# Designing a minibinder against a PadR family regulator

The target is a PadR family transcriptional regulator from Bacteroidota.

Target sequence: MNESIGSLEETILLLVLVMQDEAYGVSVGEEYQKQTGKSISIPAIHTVLKRLEKKGFLTSTMGGATTERGGRKKRLFEITKSGYKIIADLRDTRNNLWKIAPQLNMA

Starting binder: MSIEELIAALPNLPRREFQRSMRRVIREARRLRREWRRAVRRGDKAGARAAEDGVDDIDVFWLGASPGIPKSDPLAQRLDRLLDAVQDEIAAQ

Predicted structure:
């Protein structure tokens, strides 16, 4: 019933998957801008990450300080089996539709 | 006004209102540290995580607001040191 996710949630889940053990609020926001070309605020990223964790698609731990970030501890996010499944299912649906879509010449 | 909304407003507040709001944010961070300590002592893992989440909220919203606040501001420096200390304590548990 509440197994669906929106487009931003899907993108952020994919970013967490791609980033492995480097995903926290700031780094996800930076990677979002790098990959999509769009700006998003750090609080907005934080809100989405928390919502995905509540839905069971992410887990998090308090990570150790890194030298790159000036020593402050960061909450690190990882994708769960459920999180991976939901974005894999969305990918498969899209791939199947692209397979059967006609090739259009849109010049 | 939620503590998150208060933090987001900080760069745009007049000096007296800024100082009052900063002291309120610092007080809330200290309150969450006390709640976390109590929860850990009782073995209340849900309570401890709720307090950690509250500290994370303050930290993230502060990170968004602090570029608009002079780094030399003594209340800003106090909040930074407090958040560092609280998160170090949580991580050492």

All structures and binding effects described here come from computation, not from measurement.

## Helix 3 beside target R72, H46 and K50

In silico, the first mutation, D59Q in binder helix 3, should lower affinity for the target. D59 forms a salt bridge with R72, in a target loop, and neutral glutamine cannot supply that charge pairing. The variant has no reliable modelled pose, so this explanation is an inference. The starting design remains the running best.

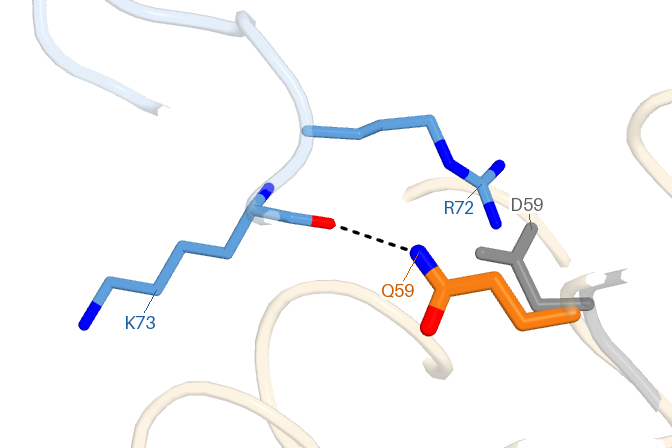
D59Q beside target R72 and K73, with the old side chain gray, the new one orange and target residues blue. Only one of the repeated predictions is pictured each time, with dashes for its possible hydrogen bonds; the text counts only contacts that most of the models share.

Here D57E, also in helix 3, is examined. Predicted binding is enhanced by it. D57 hydrogen-bonds to target H46 and forms a salt bridge with target K50, whereas the longer E57 only grazes H46. Binder L63 also loses its packing against target V26. These contacts do not explain the gain, but D57E is carried forward.

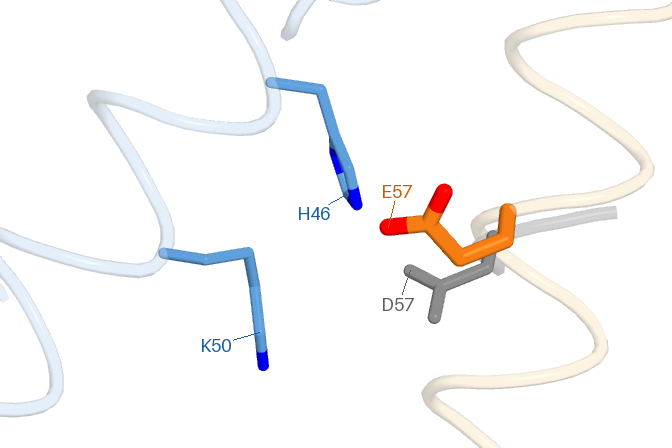
D57E beside target H46 and K50.

## The acidic residues facing target R75 and R72

When it comes to D56W in helix 3 with D84Q in helix 4, predicted binding gets far worse. D56 packs against target R75 and pairs with its charge, and D84 does the same with target R72. No dependable pose emerges for the variant. Lost charge or the bulk of tryptophan could be responsible, and neither mutation is kept.

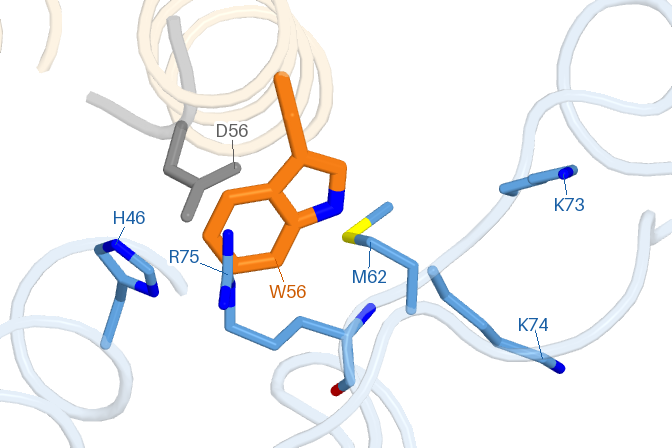
D56W among target H46, M62, K73, K74 and R75.

The next round brings D59E, and its computed consequence is a large loss in binding. Glutamate retains the charge that D59 offers target R72 but holds it one methylene farther out. Perhaps that reach fits poorly in this background, though the model settles on no clear complex to show it. D59 stays.

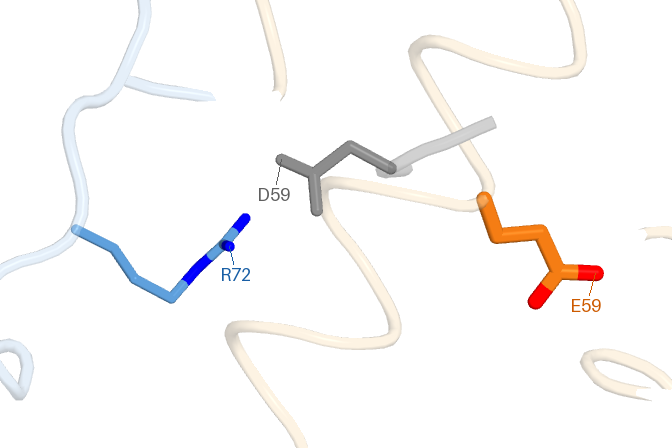
D59E beside target R72.

In silico, D80A in helix 4 should lower affinity sharply. D80 is another salt-bridge partner of target R72, and the methyl group of alanine offers neither charge nor hydrogen bonds. The variant cannot be placed with confidence, so the loss of a polar partner is only a likely cause. The running best still carries D57E alone.

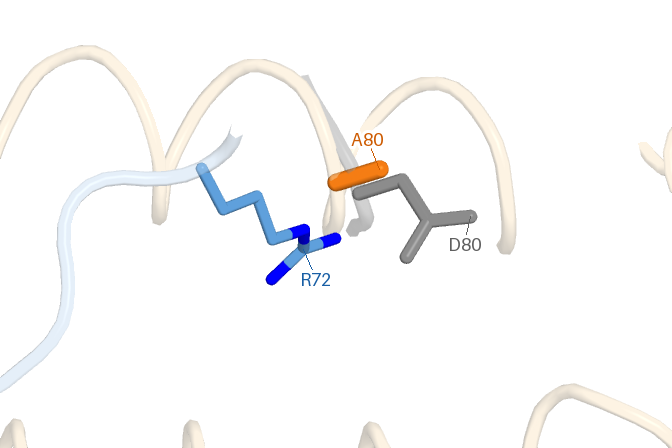
D80A beside target R72.

## Helices 3 and 4 across target H46, M62 and the arginines

Here V60A, D80N and Q87M are examined together. Predicted binding is greatly enhanced, and all three enter the running best. In helix 3, V60 packs against target I42, P43 and H46; the smaller A60 touches only H46, while binder L63 gains contact with target I42. In helix 4, N80 replaces the salt bridge to target R72 with hydrogen bonds, including one involving the backbone. Q87 lies against target M62 and hydrogen-bonds to R72, whereas M87 packs against both. Binder L83 now meets R72 as well.

Flexible, nonpolar methionine suits a surface made of another methionine and the aliphatic stem of an arginine, and alanine may let helix 3 settle differently. Both ideas are plausible, but the gain belongs to the three mutations as a set.

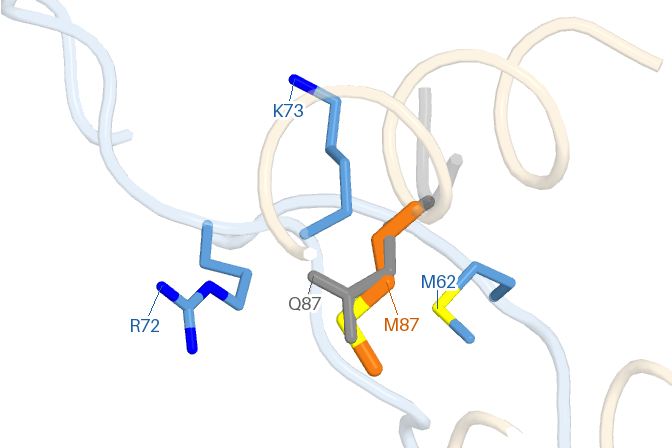
Q87M beside target M62, R72 and K73.

With R49F and D56S, both in helix 3, modelled binding gets far worse. R49 forms a salt bridge with target E53, although it also lies near the like charge of target R75, the partner of binder D56. Phenylalanine and serine can maintain neither salt bridge, which may outweigh any relief from repulsion. No trustworthy pose is available to check this, and the pair is dropped.

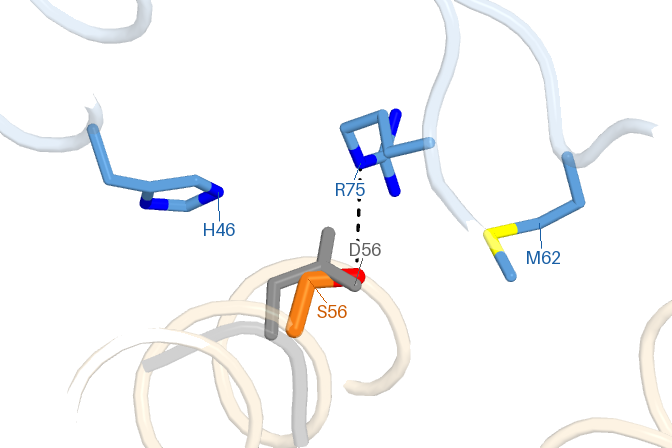
D56S beside target H46, M62 and R75.

For E57N, the predicted consequence is little or no difference. In the current running best, E57 hydrogen-bonds to target H46 and forms a salt bridge with target K50. The amide of asparagine keeps only the hydrogen bond, which suggests that charge is dispensable here. The running best retains E57.

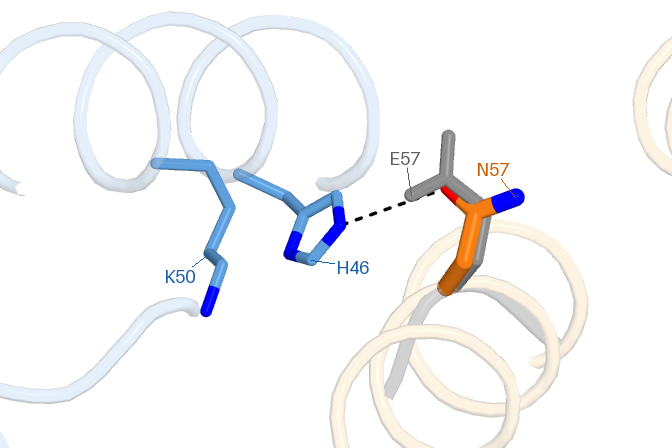
E57N beside target H46 and K50.

In silico, D56S, F61I and D84N together should lower affinity greatly. S56 gives up target R75 and only brushes target H46. I61 loses the packing that the aromatic ring makes against target P43, and N84 still lies against target R72 but trades its salt bridge for a hydrogen bond.

The pose also shifts. Binder R49 gains packing against target R75, and binder E57 against target P43 and H46, while binder A60, L63 and M87 lose theirs against target H46, I42 and R72, respectively. No single mutation can be blamed, and none is kept.

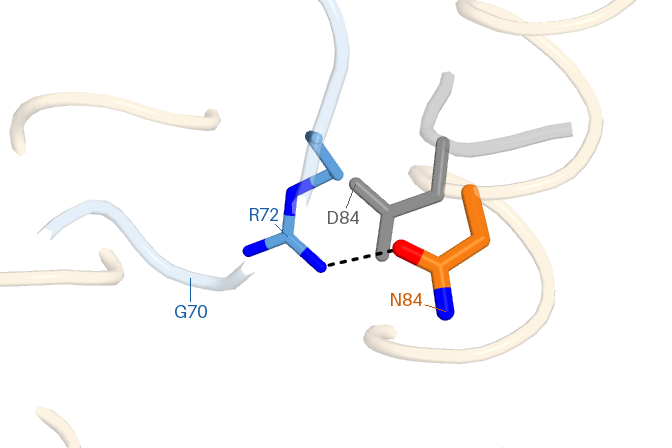
D84N beside target G70 and R72.

Here D56L is examined alone. Predicted binding is greatly diminished by it. Leucine resembles aspartate in shape and packs against target M62 and R75, but it cannot form the salt bridge to R75. Binder R49 and E57 gain packing against target R75 and H46, respectively, and binder L63 moves from target I42 to V26. Added packing apparently cannot replace the charge pair, so D56 stays.

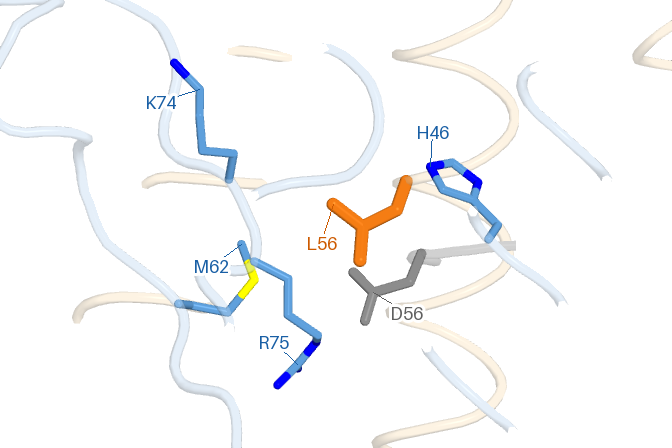
D56L among target H46, M62, K74 and R75.

## Binder position 57 and the residues around target R72 and K73

Now, when it comes to E57D, D88E and I90Y, computed binding stays about where it was. D57 keeps the same bonds to target H46 and K50. Near the end of helix 4, E88 packs against target K73 where D88 forms a salt bridge, and Y90 rests on target M62 as I90 does. The set seems tolerated but is not carried forward.

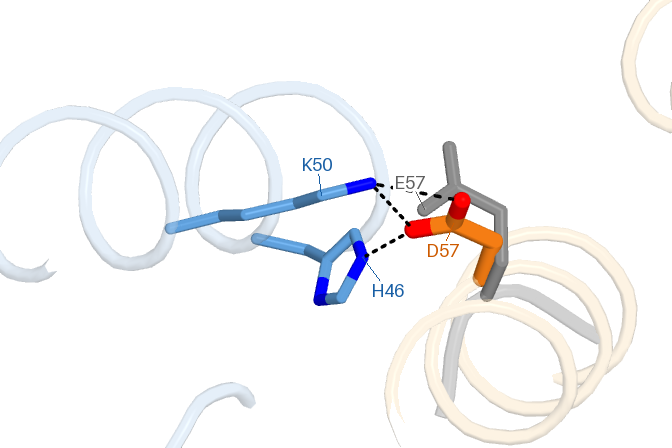
E57D beside target H46 and K50.

The next round combines E57D with L83F and D84Q, and the predicted consequence is no appreciable difference. D57 again preserves its contacts, but the hold on target R72 loosens. F83 only skims the arginine that L83 packs against, and Q84 has no lasting contact in place of the D84 salt bridge. Binder N80 and M87 also lose their hydrogen bonds and packing, respectively, with R72. The contacts do not explain why this costs so little. The running best is unchanged.

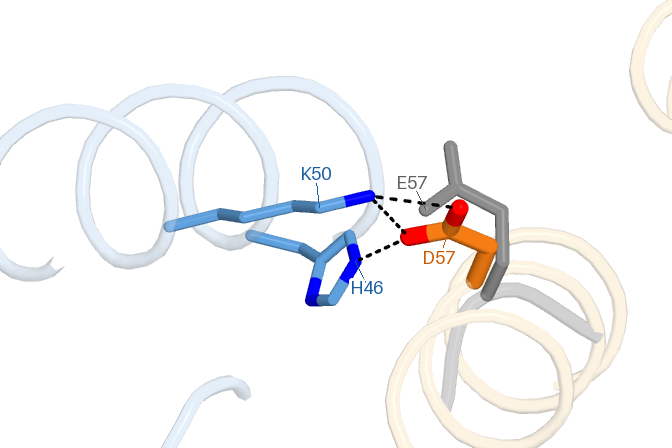
E57D with target H46 and K50 alongside.

In silico, E57D with D59E should raise affinity, and the pair is carried forward. D57, the starting residue, keeps the bonds to target H46 and K50. E59 retains the salt bridge to target R72 and adds packing against it, plausibly through its extra methylene, although this round does not separate the two mutations. Recall that D59E alone gives a large predicted loss in the earlier background with E57, V60, D80 and Q87. The value of a mutation can depend on its neighbours.

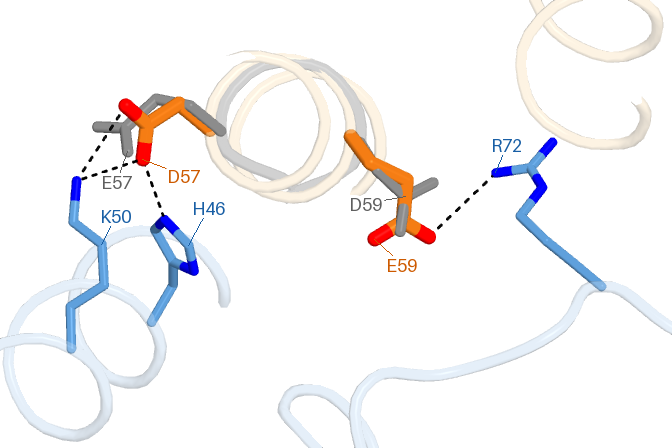
E57D and D59E beside target H46, K50 and R72.

## Binder positions 49 and 59 and their surroundings

Here R49M and E59S are examined. Modelled binding is greatly diminished by them. M49 makes no steady contact where R49 pairs with target E53, and the short S59 scarcely reaches target R72, losing both the salt bridge and the packing. Either missing charge pair could account for the result. Both mutations are discarded.

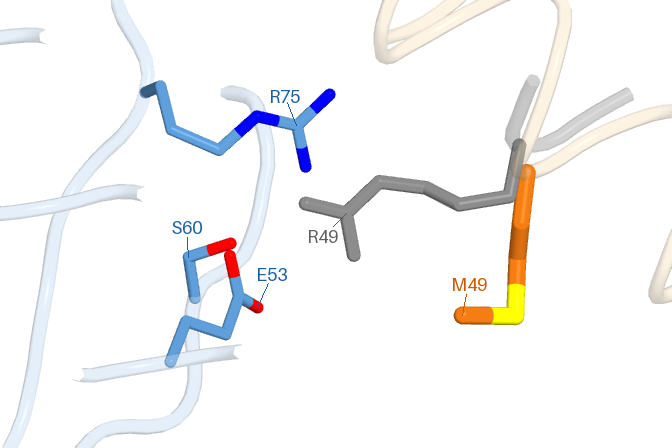
R49M beside target E53, S60 and R75.

As for R49Q, L83W and A91E, predicted binding gets far worse. Q49 loses the salt bridge to target E53, and the bulky W83 hardly meets target R72, against which L83 packs. E91 keeps the packing of A91 against target M62 and K73 and adds a salt bridge to K73. Meanwhile, target K50 switches from binder D57 to D53, and binder E59 stops packing against R72. The new salt bridges apparently do not offset the losses, and the running best stands.

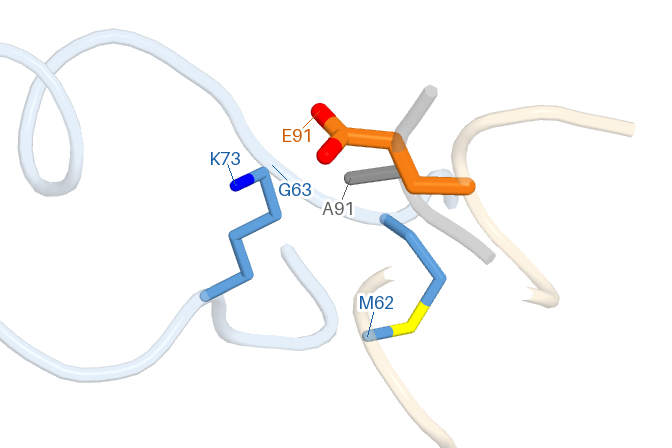
A91E beside target M62, G63 and K73.

For E59A with D88R, the computed consequence is a large loss in binding. Alanine removes the carboxylate and most of the chain that E59 lays against target R72. D88 makes only marginal contact with target K73 in the running best, but arginine would bring a like charge near that lysine. Both explanations are tentative because the pose is uncertain. Neither mutation is kept.

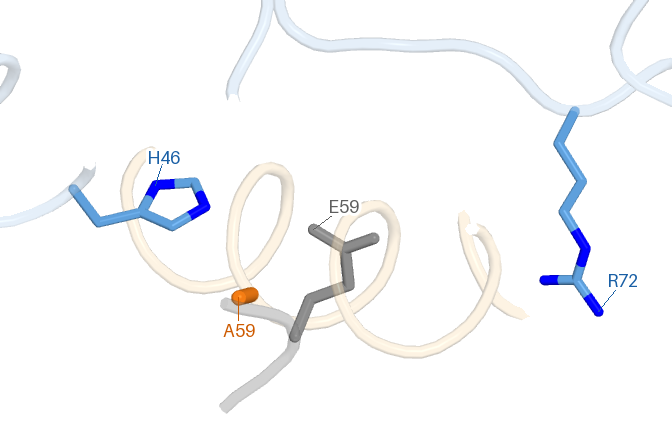
E59A beside target H46 and R72.

In silico, R49K, E52Q and A60S, all in helix 3, should lower affinity steeply. Lysine keeps the charge that pairs with target E53 but changes its reach and geometry. Glutamine removes the charge that E52 offers target R75, and serine puts a hydroxyl where A60 rests against target H46. With no reliable pose and three changes at once, the cause is unresolved, and the set is dropped.

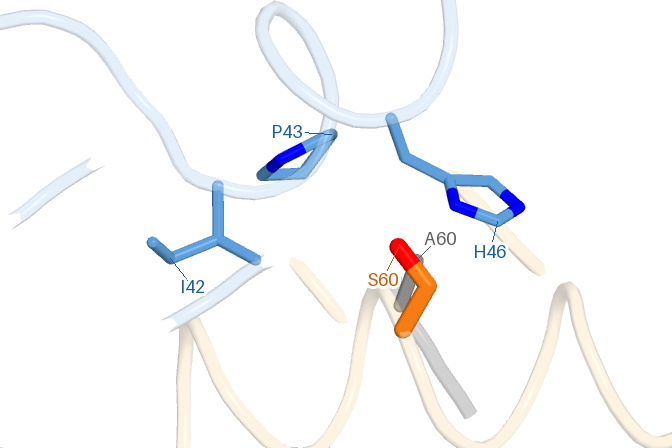
A60S beside target I42, P43 and H46.

Here E59I and N80W are examined. Binding is expected to be greatly diminished. Both original residues engage target R72, E59 through a salt bridge and packing, and N80 through hydrogen bonds. Bulky, largely nonpolar replacements probably deprive the arginine of polar partners and may crowd it, although the model gives no firm pose. The running best is retained.

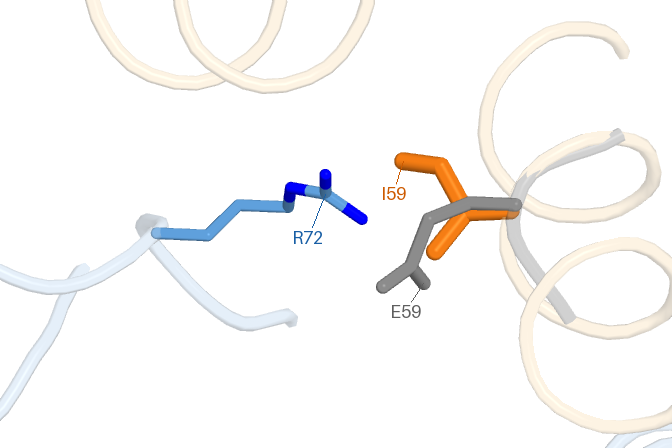
E59I beside target R72, with the variant laid onto the pose of the earlier design.

## The whole interface

The best design overall carries D59E, V60A, D80N and Q87M relative to the start. It is predicted to bind far better than the starting design, and its interface is modelled with confidence.

Final binder: MSIEELIAALPNLPRREFQRSMRRVIREARRLRREWRRAVRRGDKAGARAAEDGVDDIEAFWLGASPGIPKSDPLAQRLNRLLDAVMDEIAAQ

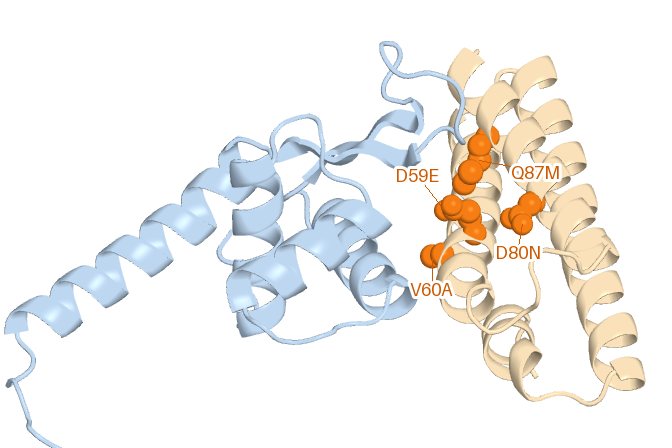
The final complex, with the target pale blue, the binder pale orange and side chains that differ from the start as orange spheres.

The predictions favor a binder whose helices 3 and 4 meet the target's arginines with acidic side chains and nonpolar packing close by. The clearest preferences are aspartate at binder position 56, facing target R75, and an acid at 59, facing target R72, with the preferred length depending on its neighbours. Binder R49 and E52 pair with target E53 and R75 and seem worth keeping, although they are only changed alongside other residues. Binder position 57 accepts aspartate, glutamate or asparagine near target H46, and the charges at 84 and 88 are less clearly needed.

The favored combination also has a small alanine at binder position 60, a hydrogen-bonding asparagine at 80 and a methionine at 87 spanning target M62 and R72. Nonpolar binder residues F61, L63, L83, I90 and A91 complete the packing. The predictions argue against replacing the acids at 56 or 59 with neutral side chains, stripping the polar group from 80, or assuming that a conservative mutation behaves alike in every background.